# A nanobody against a bacterial WYL domain-containing protein

How does a binder grip a surface where greasy side chains lie among charged ones? Burying hydrocarbon is favorable, but stripping water from a charge is costly. That was the problem posed by a largely helical site on a bacterial WYL domain-containing protein.

The target sequence: MLKKVKDAALSKGAKVAINAYIKEYGKMLKLNLDSEKKSITMEVLLEGEKEPLAVHVERYELTKENGKHFLKIYGIHTSRAWINTVAASYLEGKSFEIPEEYAKMLKVIV

The starting nanobody: QVQLVESGGGLVQPGGSLRLSCAASGFILREKLVSWVRQAPGEGFEWVSSIFPDGIVVDGDSAKGRFTTSRDDAKNTLYLQMSNLQPEDTGVYYCATIGLYDDELRIESWGQGTQVTVSS

Every structure and outcome here was computed, so all claims about binding are predictions. Residues are numbered sequentially along each chain, without an antibody numbering scheme. Mutations are always in the binder, and each mutant was compared with the parent sequence, the best design up to that point.

## The CDR2 and CDR3 loops

The starting nanobody had no reliable pose, so its residues had no assignable contacts. The first mutant combined p.Ser50Trp and p.Pro53Val in CDR2. It was inferior by the score. The extra hydrophobic bulk did not settle the pose, leaving no contacts to explain the result.

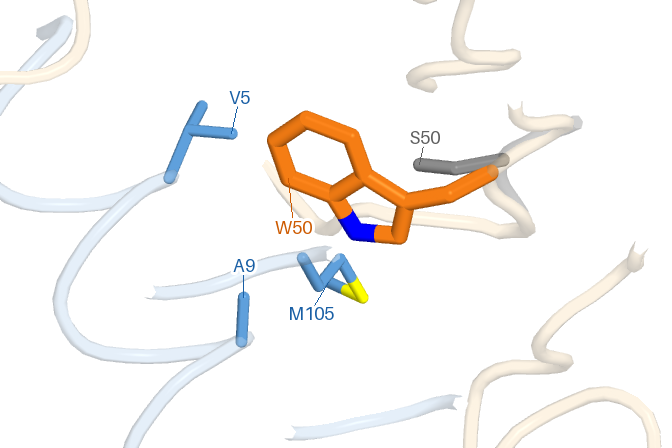
p.Ser50Trp near target Val5, Ala9 and Met105, with the old binder laid onto the new pose, the old side chain gray, the new one orange and target residues blue. Only one of the repeated predictions is pictured each time, with dashes for its possible hydrogen bonds; only those that persist from model to model count as bonds in the text.

In CDR3, p.Leu105Gly and p.Arg106Ile replaced two residues that likewise had no known partners. The predicted effect was negative. The pose remained uncertain, and so did the cause.

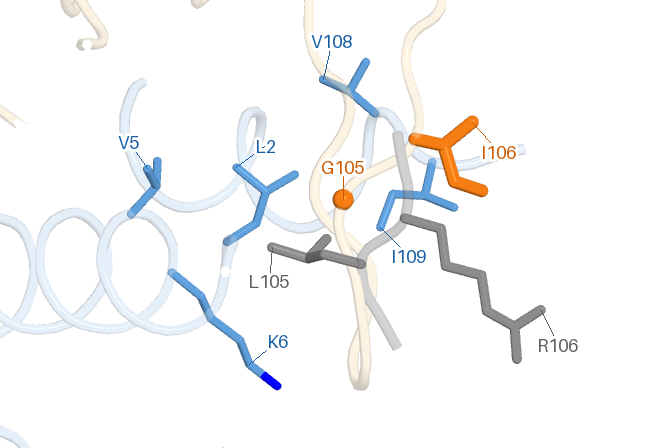
p.Leu105Gly and p.Arg106Ile with target Leu2, Val5, Lys6, Val108 and Ile109.

Next, p.Arg106Ile was paired with p.Leu100Lys, again at positions without defined contacts. This mutant was far superior by the score and became the parent sequence. A credible pose emerged, in which Lys100 hydrogen-bonded to the backbone of target Val110 and Ile106 grazed target Leu2. Lysine's long, hydrogen-donating side chain may have tethered the target's C-terminus, although neither mutation was tested alone.

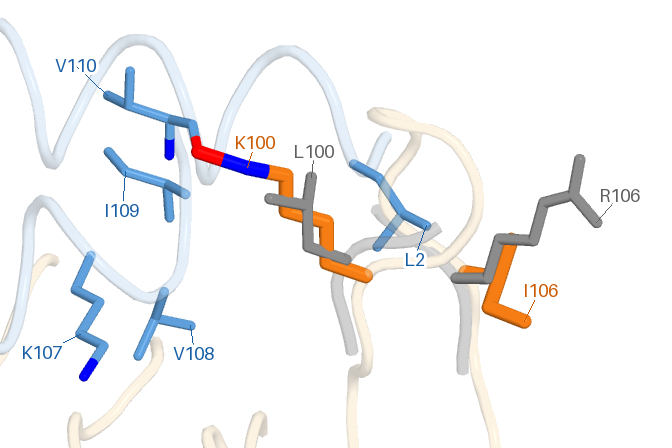
p.Leu100Lys and p.Arg106Ile with target Leu2 and Lys107 through Val110.

## The far end of CDR3

Binder Ile107 rested against target Leu2, and p.Ile107Trp exchanged it for a large aromatic ring. The predicted effect was positive, and the tryptophan was carried forward. It covered target Met1 as well as Leu2, while binder Phe45 gained contact with target Met1 and binder Ile98 with target Val5. The broad indole apparently helped seat the target's N-terminus against both loop and framework.

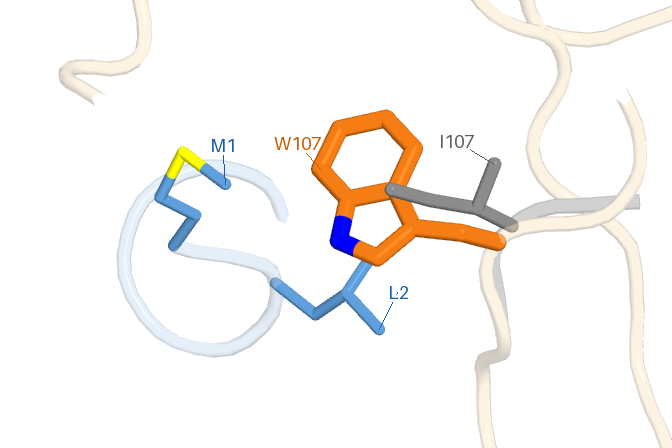
p.Ile107Trp with target Met1 and Leu2.

The mutation p.Leu105Ser altered a leucine that lay against target Leu2 and Ile109. By the score, this mutant was far inferior. No dependable pose survived. The leucine had bridged the two ends of the target chain, a job for which serine was probably too short and polar.

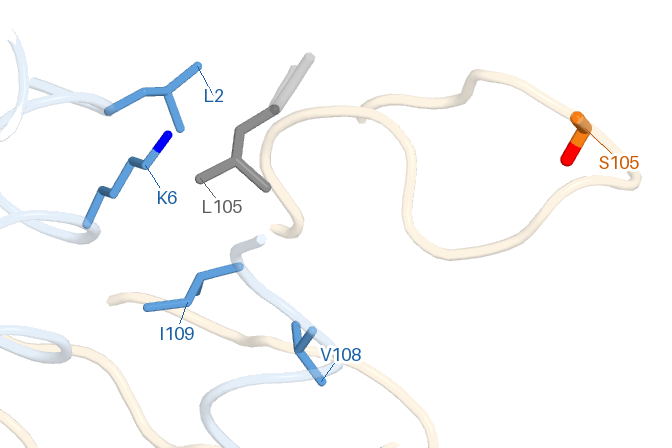
p.Leu105Ser, laid onto the earlier pose, with target Leu2, Lys6, Val108 and Ile109.

Then came p.Ile106Thr and p.Trp107Ile, where Ile106 had brushed target Leu2 and Trp107 had covered target Met1 and Leu2. The predicted effect was negative. Thr106 kept the faint contact, but Ile107 reached only Met1, and binder Ile98 lost target Val5. The contacts suggested that the missing ring mattered more than the threonine.

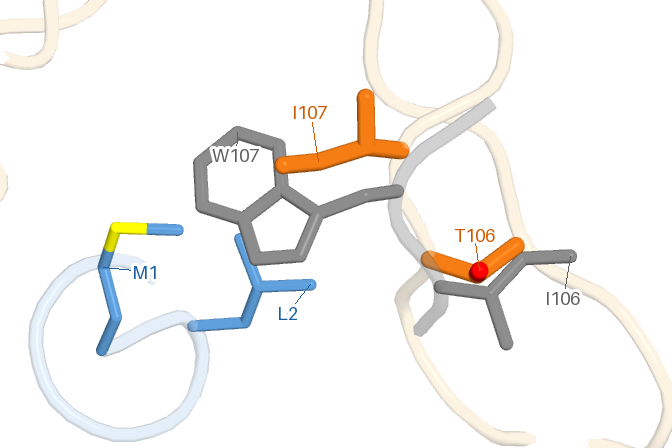
p.Trp107Ile and p.Ile106Thr with target Met1 and Leu2.

## CDR2 and the neighboring loops

In CDR2, Phe52 contacted target Ala9, Met105, Val108 and Ile109, while Ile56 lay against target Lys12, Tyr102 and Met105. Both were shortened by p.Phe52Leu and p.Ile56Val. The result was far inferior by the score. Leu52 retained only target Met105, and Val56 lost that methionine. Both replacements were still hydrophobic, so the likely shortfall was in size and shape.

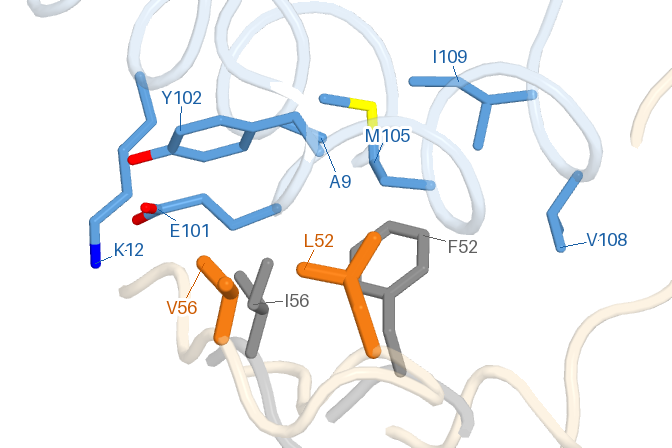
p.Phe52Leu and p.Ile56Val with target Ala9, Lys12, Glu101, Tyr102, Met105, Val108 and Ile109.

Another mutant joined p.Leu29Ile, at a CDR1 position with no consistent target contact, to p.Trp107Ile, at the ring over target Met1 and Leu2. Its predicted effect was negative. Ile29 stayed out of the interface and Ile107 touched only target Leu2, while binder Phe45 and Ile98 lost target Met1 and Val5, respectively. This undid the contacts gained with tryptophan, again pointing to position 107.

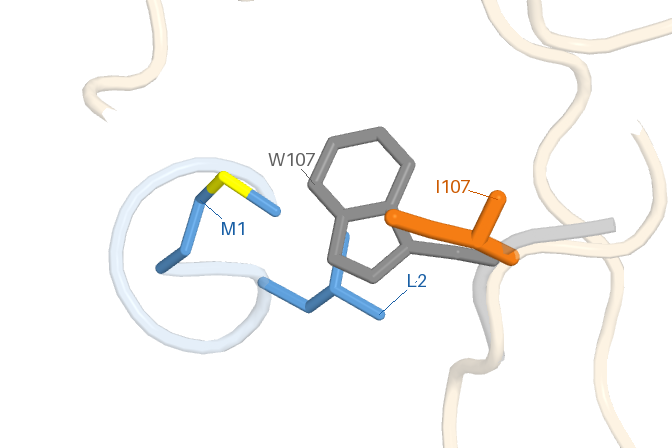
p.Trp107Ile with target Met1 and Leu2.

The pair p.Phe52Met and p.Asp59Asn changed the ring lying among target Ala9, Met105, Val108 and Ile109, along with an aspartate that had no regular partner. The predicted effect was strongly negative. Met52 kept only target Met105 and Ile109. Binder Asp54 gained a hydrogen bond to the backbone of target Met105, but binder Ile56 lost that residue and binder Leu105 lost target Ile109. A flexible chain seemed a poor substitute for the flat ring.

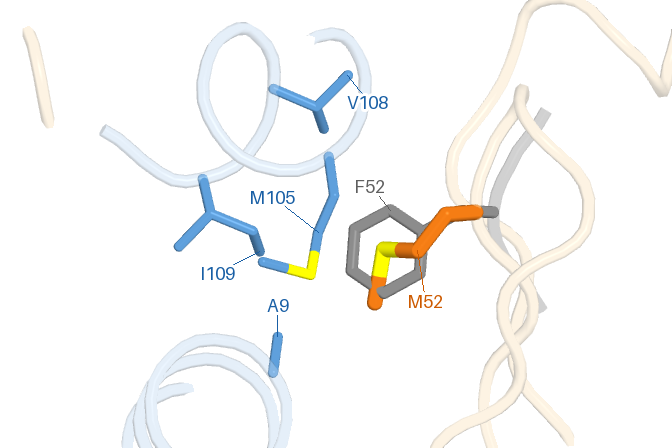
p.Phe52Met with target Ala9, Met105, Val108 and Ile109.

Binder Asp54 lay against target Lys104, and binder Leu105 against target Leu2 and Ile109, when p.Asp54Glu and p.Leu105Asn were introduced. The score placed this mutant far below the parent sequence. Its pose was unreliable. Given the serine result, a polar residue at binder position 105 was a plausible cause, leaving the glutamate's role unknown.

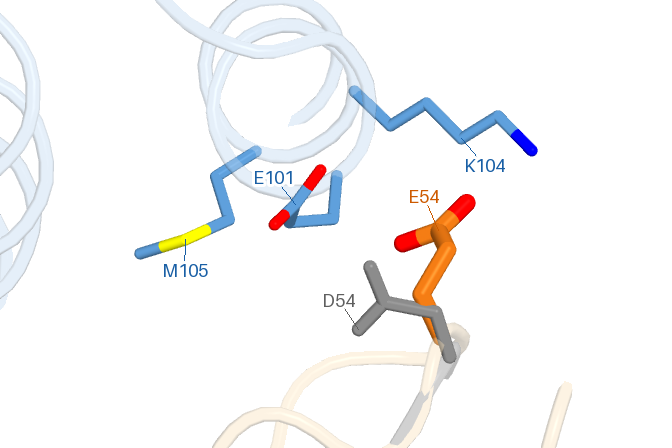
p.Asp54Glu with target Glu101, Lys104 and Met105.

With p.Ser50Tyr and p.Val57Leu, the mutations fell on a serine that just reached target Val5 and a valine whose backbone hydrogen-bonded to target Lys12. The predicted effect was strongly negative, and the pose became uncertain. Leucine offered the same backbone groups, so crowding by tyrosine was one possibility, though the contacts could not settle it.

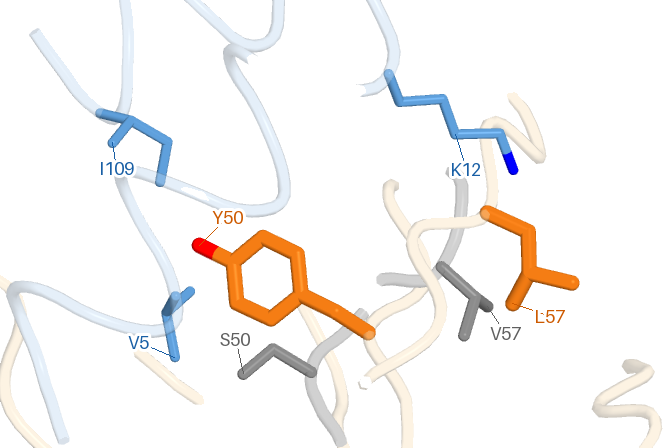
p.Ser50Tyr and p.Val57Leu with target Val5, Lys12 and Ile109.

The same serine, at the edge of target Val5, was changed by p.Ser50Gln, while p.Ile98Leu altered a CDR3 residue touching target Leu2 and Val5. This mutant proved far inferior by the score. Again no pose could be trusted. Glutamine may have been too large, or leucine's different branching may have fitted poorly.

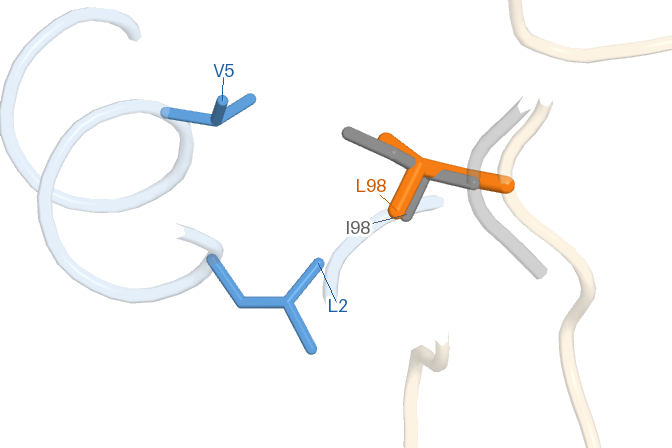
p.Ile98Leu with target Leu2 and Val5.

The mutations p.Ile56Phe and p.Trp107Leu replaced the isoleucine against target Lys12, Tyr102 and Met105 and the tryptophan over target Met1 and Leu2. Together they had a strongly negative predicted effect. Phe56 contacted target Ala9, Lys12 and Met105 but missed Tyr102. Leu107 merely skimmed target Leu2, and binder Phe45 and Ile98 lost target Met1 and Val5. Losing the indole probably contributed, but phenylalanine's share could not be separated.

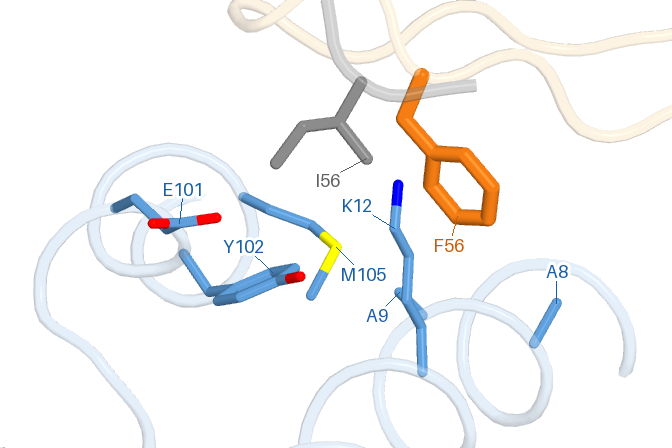
p.Ile56Phe with target Ala8, Ala9, Lys12, Glu101, Tyr102 and Met105.

## The contacts around target Leu2 and Lys104

In CDR3, p.Leu105Gln and p.Trp107Tyr changed two residues that shared target Leu2, the leucine also touching target Ile109 and the tryptophan target Met1. The mutant was far inferior by the score. Tyr107 preserved both of its partners, although binder Ile98 lost target Val5. Gln105 traded its hydrophobic contacts for a hydrogen bond to the backbone of target Val108, apparently a poor exchange.

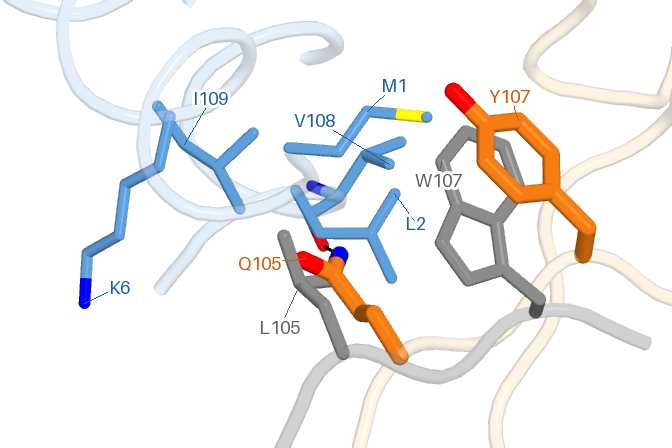
p.Leu105Gln and p.Trp107Tyr with target Met1, Leu2, Lys6, Val108 and Ile109.

On its own, p.Ile98His replaced the isoleucine against target Leu2 and Val5. The predicted effect was negative. His98 made only slight contact with target Leu2, and binder Leu105 lost target Ile109. The polar, planar ring presumably matched this aliphatic patch less well and disturbed the nearby packing.

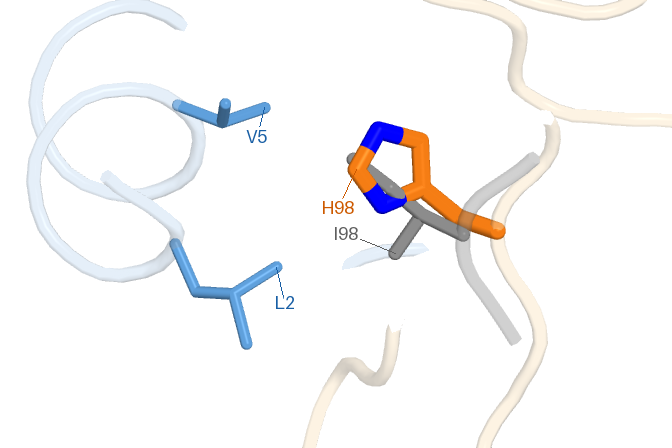
p.Ile98His with target Leu2 and Val5.

The mutation p.Asp54Val changed the aspartate beside target Lys104, and p.Tyr101Asn a CDR3 residue without a lasting target contact. This mutant was superior by the score, and both mutations were kept. Val54 contacted target Lys104 and Met105, binder Ile56 gained target Glu101, and Asn101 stayed clear of the target. Valine may have suited the methionine and the lysine's hydrocarbon stem better than a charge did, but the two mutations were never separated.

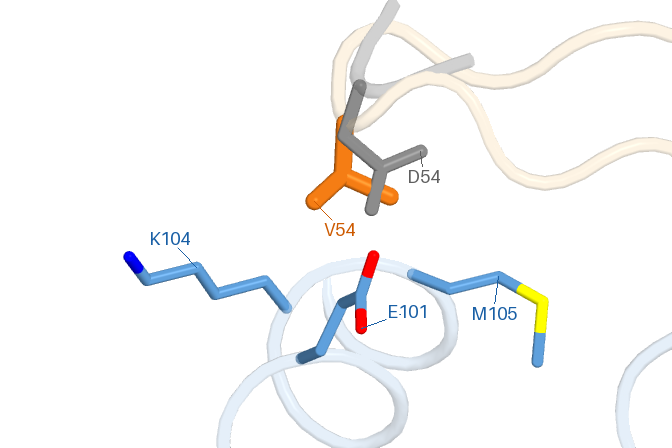
p.Asp54Val with target Glu101, Lys104 and Met105.

## The interface as a whole

That mutant was the best overall, far superior to the start by the score and with a confidently predicted interface. It carried p.Asp54Val, p.Leu100Lys, p.Tyr101Asn, p.Arg106Ile and p.Ile107Trp.

Its sequence: QVQLVESGGGLVQPGGSLRLSCAASGFILREKLVSWVRQAPGEGFEWVSSIFPVGIVVDGDSAKGRFTTSRDDAKNTLYLQMSNLQPEDTGVYYCATIGKNDDELIWESWGQGTQVTVSS

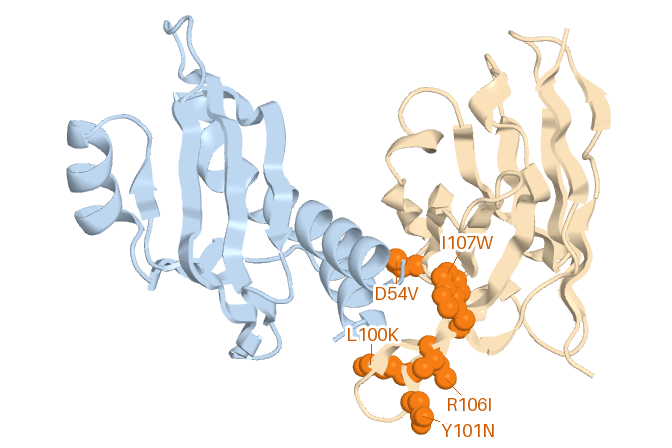
The final complex, with the target pale blue, the binder pale orange and side chains that differ from the start as orange spheres.

The predictions favored a continuous hydrophobic surface spanning both ends of the target chain. In CDR3, that meant tryptophan at 107 over target Met1 and Leu2, isoleucine at 98 against target Leu2 and Val5, and leucine at 105 bridging target Leu2 and Ile109. Framework residues Val37, Phe45 and Trp47 also surrounded target Met1.

In CDR2, they favored phenylalanine at 52 among target Ala9, Met105, Val108 and Ile109, with branched aliphatic residues at 54 and 56 beside target Met105. Hydrogen bonds ran from binder Lys100 to the backbone of target Val110, and from the backbone of binder Val57 to target Lys12.

The changes to avoid, on these predictions, were polar residues at binder positions 98 and 105 and, with evidence mostly from paired mutations, smaller side chains at 52 or 107 and bulky ones at 50.